Q: How can a small helical binder cover the oily side chains of a β-sheet while satisfying its exposed backbone? That is the problem on the cupin type-1 domain of rice germin-like protein 1-4.

Target: PGLGKPADVYSGNPMGSAVTAATVERIPGLNTLGVSMARVDYAPWGGANPPHSHPRATEILFVADGLLEVGFVVATAAPASSRLITRVVPKGGVFVFPRGLLHYERSVGEKPAVAISAFDSQLPGTQAAADALFGSSSPAVPTDVLARAFQVDGGVVE

Starting minibinder: MTFEEFEELYFEYIESLEDYLEDFFEENPEFLEGGGDIRALFKAFATAFKRAKEFFEDVEAAN

The two are predicted to dock like this:
């Protein structure tokens, strides 16, 4: 299936990555395992999956080739803050993004990177942070809310 | 538990998971090339998630 075939990360993908889902619909019995998987291809020198979350699943990422910087943000309580757990992960390495937390990945090497991502849900969901806040939400998050939250002029967030 | 204590345990857990998955892919390199029985790949990750669940349950129990 598509897990062994690289996707074209240079055309039509503005962030330099491409996700190829492994469908369980074609393989009887696999849907009972509660796992879904995808291959992610990243262009060298900064191809990225920008900040996003999977509301319904924890993700395990295995780096099959290349070099990826990965990280997730976790909230702290005292003081209330956000902390980043991050690592540059080489081929053979693993990272885990806990359910629902904002996270990102980017290629930092000279060759394309490849990851196999697995999810503990058939329906993990994906919410891209920038798109949800500034892009495709409907109705839109009000411009004045965003401008104030990010401390920028309203024209910047329109 | 402090953030620093969690981070330390998290990376210890990551190292264990890396050993498991590296061993699987070293023994089954066909999966990285698009071959093999995909059921085995799904089962390997299902096992990995069971370990993840046990880790997070143990962290919660230590609170």
């Amino acid at each position: 299936p598509g897990l062994g075939k690289p996707a074209d990360v240079y055309s039509g993908n503005p962030m330099g990555s491409a996700v190829t889902a492994a469908t369980v619909e074609r393989i009887p019995g696999l849907n009972t395992l509660g796992v879904s998987m995808a291959r992610v291809d990243y262009a060298p020198w900064g191809g990225a999956n920008p900040p996003h979350s999977h509301p319904r699943a924890t993700e395990i990422l295995f780096v099959a080739d290349g070099l990826l910087e990965v990280g997730f943000v976790v909230a702290t309580a005292a003081p209330a803050s956000s902390r980043l757990i991050t690592r540059v992960v080489p081929k053979g390495g693993v990272f885990v993004f806990p359910r629902g937390l904002l996270h990102y990945e980017r290629s930092v090497g000279e060759k394309p990177a490849v990851a196999i991502s697995a999810f503990d849900s058939q329906l993990p969901g994906t919410q891209a942070a920038a798109d949800a806040l500034f892009g495709s939400s409907s109705p839109a998050v009000p411009t004045d809310v965003l401008a104030r939250a990010f401390q920028v002029d309203g024209g910047v967030v329109e | 538990m402090t953030f620093e204590e969690f981070e330390e345990l998290y990376f210890e857990y990551i190292e264990s998971l890396e050993d498991y998955l590296e061993d699987f892919f070293e023994e089954n390199p066909e999966f990285l090339e698009g071959g093999g029985d995909i059921r085995a790949l799904f089962k390997a990750f299902a096992t990995a998630f069971k370990r993840a669940k046990e880790f997070f349950e143990d962290v919660e129990a230590a609170n």

A: The starting design, our first baseline, lays two helices across that surface. All structures and effects here are computed rather than measured, so real binding may differ.

Q: Binder Leu17 touches target Ile60 and Val94, and binder Leu21 touches that same valine. What do p.Leu17Trp and p.Leu21Met do?

A: Predicted binding is reduced, so the baseline stays. The tryptophan additionally reaches target Val96, and the methionine target Phe62. These added contacts do not explain the decline.

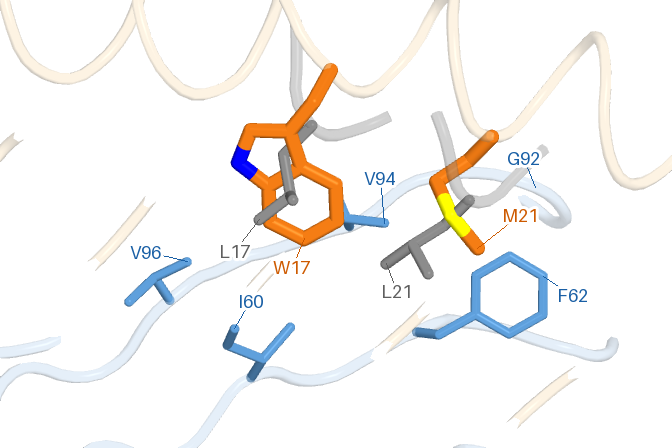
Mutations p.Leu17Trp and p.Leu21Met near target Ile60, Phe62, Val94 and Val96, with old side chains gray, new ones orange and target residues blue. These views use one predicted model apiece and draw its polar contacts as dashes; some don't hold up in repeat predictions, and the text doesn't count them.

Q: What about p.Glu33Lys with p.Phe49Ala? The loop glutamate grazes target Gly4, while the phenylalanine, on helix 2, rests against target Val35, Thr58, Ile60, Ala118, Phe119 and Asp120.

A: The predicted effect is slightly negative, and neither is kept. Lysine finds no lasting partner and alanine retains only target Asp120, so lost packing is a plausible cause.

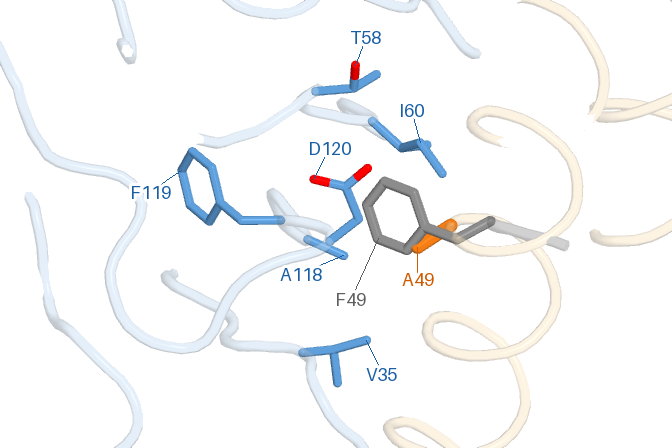
Mutation p.Phe49Ala beside target Ile60, Phe119 and Asp120.

Q: Suppose that ring gains a hydroxyl through p.Phe49Tyr, while p.Phe42Glu replaces a ring touching target Val24, Leu30, Val35 and Met37?

A: This mutant has reduced predicted binding and is dropped. Tyrosine hydrogen-bonds to the target backbone at Thr58, Ile60, Ala118 and Phe119. Glutamate lies against target Leu30 and Leu33, where placing a charge may cost more than those bonds return.

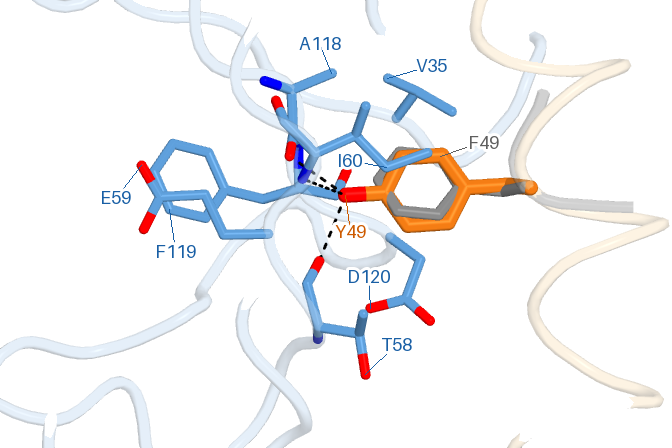
Mutation p.Phe49Tyr among target Thr58, Ile60, Ala118 and Phe119.

Q: On helix 1, binder Ile14 contacts target Phe95 and Val96; on helix 2, Lys43 brushes target Leu33. How do p.Ile14Asp and p.Lys43Arg fare?

A: The predicted effect is strongly negative, so both are discarded. The binder cannot be placed reliably, leaving its contacts unknown. Aspartate probably resists giving up water beside hydrophobic side chains.

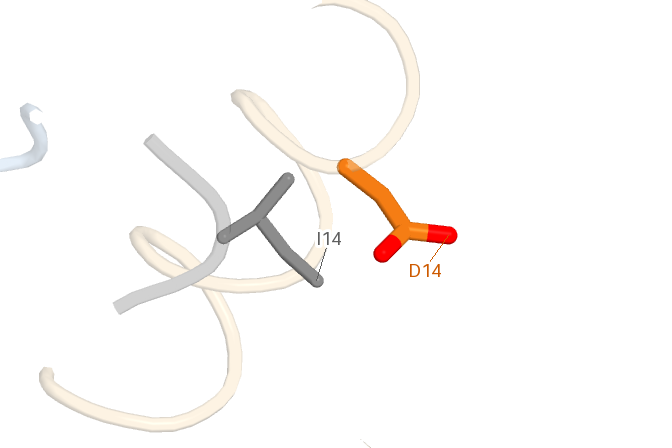
Mutation p.Ile14Asp, with the old binder overlaid on the new pose.

Q: And p.Ile14Leu with p.Lys43Arg, at the same positions?

A: Predicted binding is essentially unchanged, and the baseline stands. Leucine covers target Val94, Phe95 and Val96, and arginine meets target Leu33. Since both mutants carry the arginine, the comparison implicates aspartate and suggests that position 14 needs a nonpolar side chain.

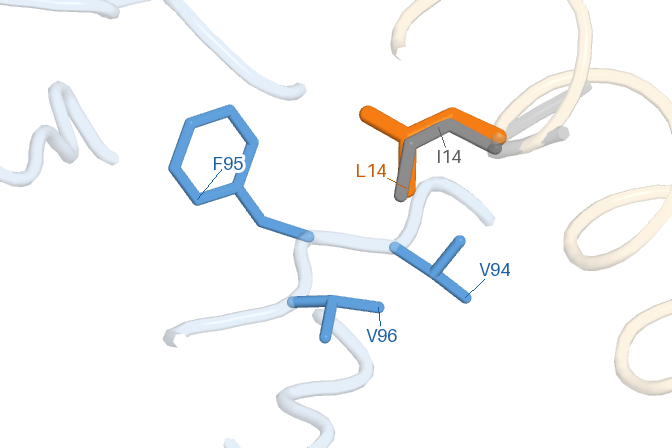
Mutation p.Ile14Leu against target Val94, Phe95 and Val96.

Q: What if p.Ile14Leu accompanies p.Phe49Ala, altering the contacts around target Phe95 and Phe119, respectively?

A: Predicted binding is reduced, and the pair is set aside. Leucine touches target Val94 and Phe95, while alanine again reaches only target Asp120. Leucine was tolerated before, making the missing ring the likelier cause.

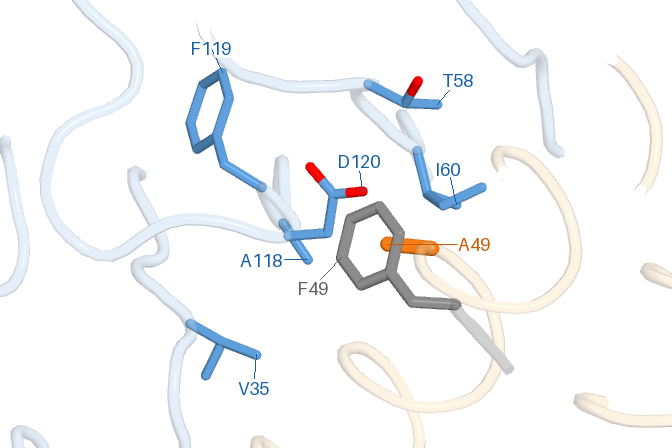
Mutation p.Phe49Ala facing target Val35, Ile60 and Asp120.

Q: Binder Glu4 forms a salt bridge with target Arg83. What happens with p.Glu4Asp plus p.Phe49Ile, which replaces the ring beside target Ile60?

A: The predicted effect is about neutral, and neither is adopted. Aspartate preserves the bridge, and isoleucine contacts target Thr58, Glu59, Ile60, Phe119 and Asp120. A bulky aliphatic group can apparently stand in for the ring.

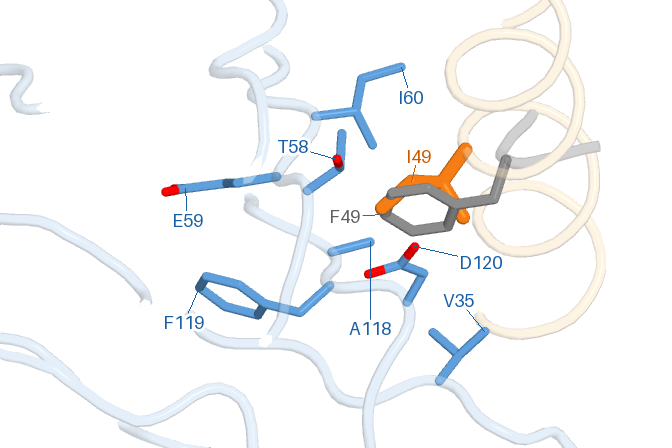
Mutation p.Phe49Ile near target Thr58, Glu59, Ile60 and Phe119.

Q: In the binder's loop, Leu32 skims target Phe62 and Ala64. How about p.Leu32Tyr, with p.Phe49Tyr at the patch around target Phe119?

A: Predicted binding is greatly reduced, so the baseline remains. No trustworthy arrangement emerges to explain why. Both mutants with binder Tyr49 lose ground, but neither isolates it.

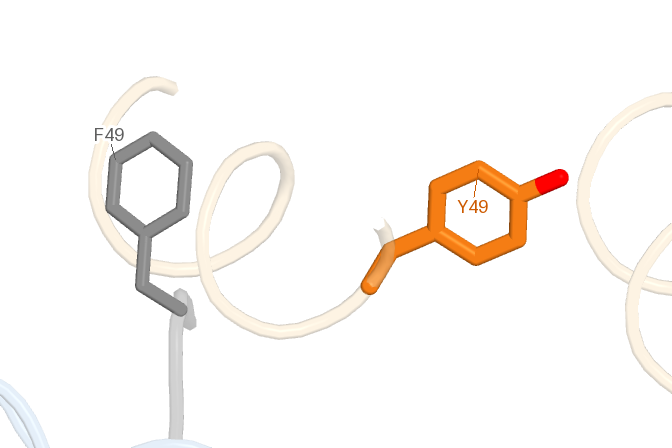
Mutation p.Phe49Tyr, with the old binder superimposed on the new pose.

Q: Consider p.Ile38Glu, p.Ala48Leu and p.Glu54Lys on helix 2. The isoleucine lightly touches target Leu3 and Ile27, the alanine grazes target Ile60, and the glutamate has no stable partner. What follows?

A: Predicted binding is improved, and this mutant becomes the baseline. Binder Glu38 settles against target Leu3 and Ile27, while binder Leu48 remains marginal and Lys54 unengaged. Closer packing at the rim may help, though no single mutation can be credited.

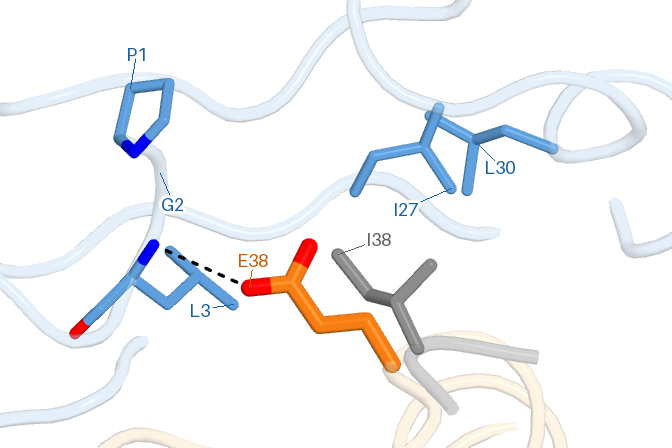
Mutation p.Ile38Glu beside target Pro1, Leu3 and Ile27.

Q: Binder Arg39 now just reaches target Pro28, and binder Leu41 rests on target Met37. What comes of p.Arg39Ser and p.Leu41Trp?

A: Their predicted effect is negative, and they are not retained. Tryptophan adds target Phe62, while serine makes no persistent contact. Serine's weaker helix preference or tryptophan's bulk could matter, but the contacts do not settle it.

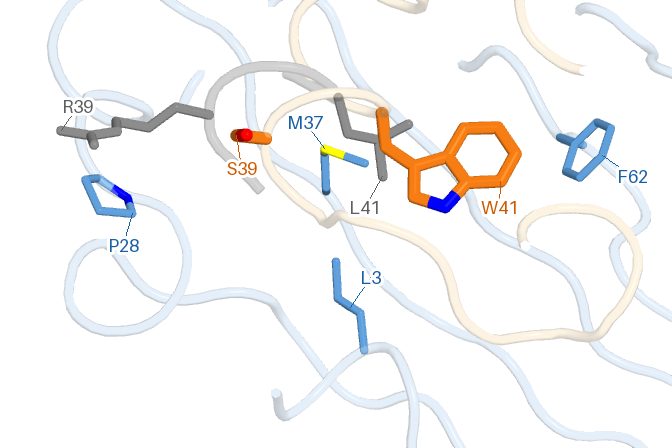
Mutations p.Leu41Trp and p.Arg39Ser near target Pro28, Met37 and Phe62.

Q: How about p.Phe11Trp, p.Leu21Ile and p.Phe49Glu? Binder Phe11 touches target Ile85, Arg87 and Phe95, the leucine now meets target Phe62, and binder Phe49 occupies its usual patch.

A: Together they reduce predicted binding, leaving the baseline in place. Tryptophan and isoleucine keep the same partners. Glutamate hydrogen-bonds to the backbone of target Ile60 and Phe119 but sits near target Asp120, so repulsion may contribute.

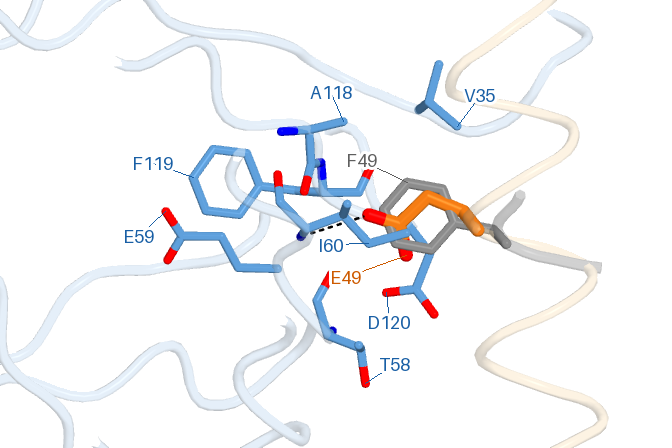
Mutation p.Phe49Glu with target Ile60, Phe119 and Asp120.

Q: And p.Phe11Tyr, changing that ring beside target Phe95, with p.Lys43Ile, at the glancing contact with target Leu33?

A: The predicted effect is negative, so neither carries forward. Tyrosine hydrogen-bonds to the backbone of target Thr86 but leaves target Phe95, and isoleucine stays peripheral. The bond may not repay the lost aromatic packing.

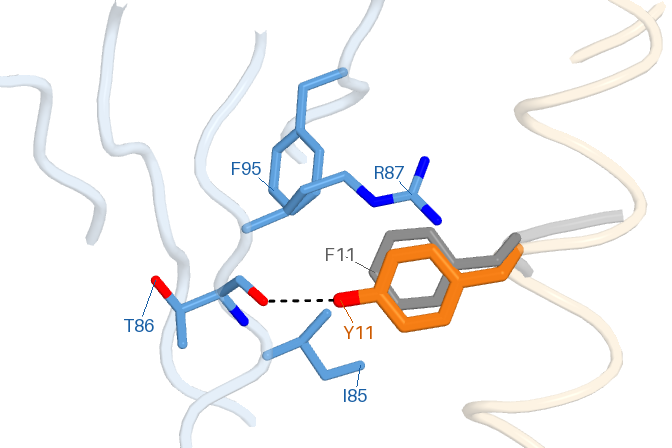
Mutation p.Phe11Tyr among target Ile85, Thr86, Arg87 and Phe95.

Q: Neither Ala52 nor Lys53 on the binder's second helix consistently touches the target. What do p.Ala52Thr and p.Lys53Asp do?

A: They improve predicted binding, and both enter the baseline. Threonine brushes target Thr58, Ile60 and Val96, perhaps extending the packing. Aspartate approaches target Asp120, normally an unfavorable pairing, so the contacts explain this gain poorly.

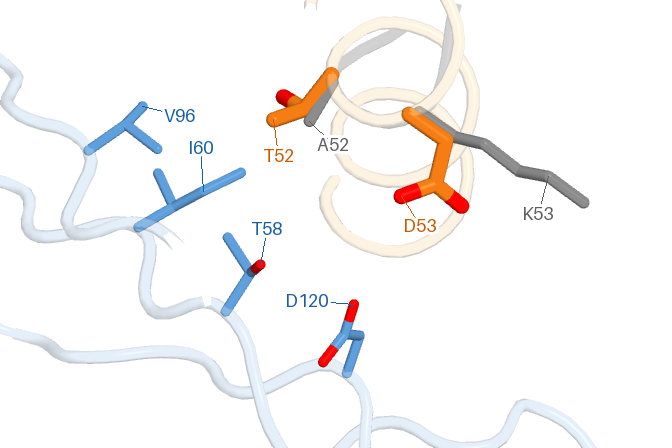
Mutations p.Ala52Thr and p.Lys53Asp near target Thr58, Ile60, Val96 and Asp120.

Q: What if p.Phe11Ile and p.Phe49Val put branched side chains in place of the rings touching target Phe95 and Phe119?

A: Predicted binding is reduced, and the rings stay. Isoleucine keeps only target Arg87, while valine loses target Val35 and Thr58. The smaller groups probably cover these patches less fully.

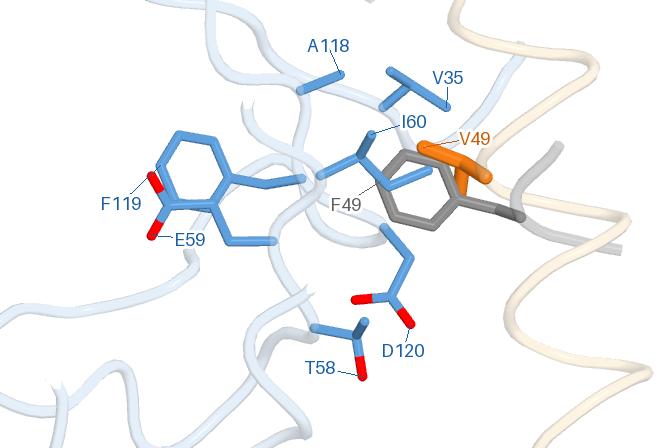
Mutation p.Phe49Val facing target Val35, Thr58, Ile60 and Phe119.

Q: The binder's loop residue Phe31 has no regular target partner, and its Lys43 still grazes target Leu33. How do p.Phe31Ile and p.Lys43Glu fare?

A: The predicted effect is positive, and both are kept. Neither new side chain engages the target more closely. Binder Arg39 gains a hydrogen bond to the backbone of target Pro28, so the benefit may be indirect.

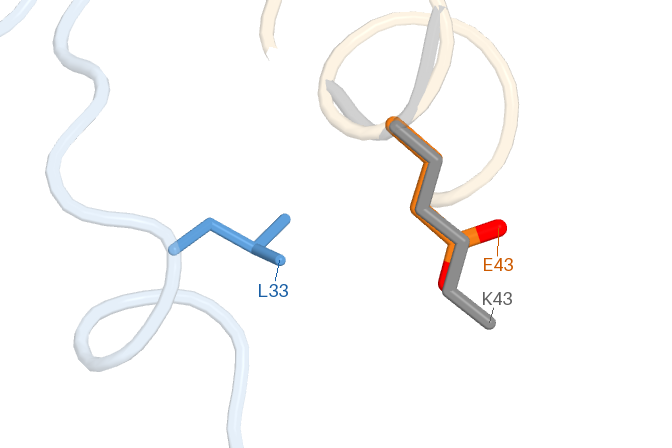
Mutation p.Lys43Glu beside target Leu33.

Q: Which design comes out best overall?

A: The one combining p.Phe31Ile, p.Ile38Glu, p.Lys43Glu, p.Ala48Leu, p.Ala52Thr, p.Lys53Asp and p.Glu54Lys. Its predicted binding is greatly improved over the start, and its interface is modelled with confidence.

Final design: MTFEEFEELYFEYIESLEDYLEDFFEENPEILEGGGDERALFEAFATLFKRTDKFFEDVEAAN

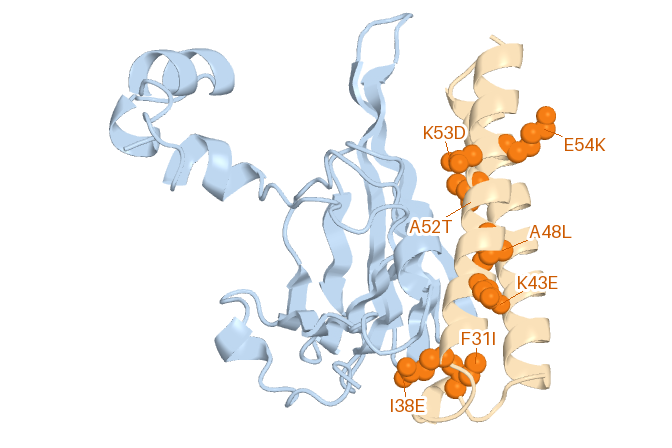
The final complex, with the target pale blue, the binder pale orange and side chains that differ from the start as orange spheres.

Q: What does this target want from a binder?

A: The predictions favor preserving a hydrophobic core while adjusting its margins. On helix 1, aromatic Phe3, Tyr10 and Phe11 cover the region around target Ile85, and nonpolar Ile14 and Leu17 meet target Val94. On helix 2, Phe42, Phe45 and Phe49 span target Val35, Met37 and Ile60, with isoleucine apparently tolerated at binder position 49.

Polar contacts frame that core. Binder Tyr10, Glu18 and Arg39 hydrogen-bond to the backbone of target Val96, Val94 and Pro28, respectively, while acidic binder residues 4 and 38 pair with target Arg83 and Arg26.

The predictions most clearly disfavor aspartate at binder position 14. Less certainly, because the mutations came in groups, they argue against charge at 42 or 49, small residues or tyrosine at 49, tryptophan at 17 or 41, and replacing Phe11.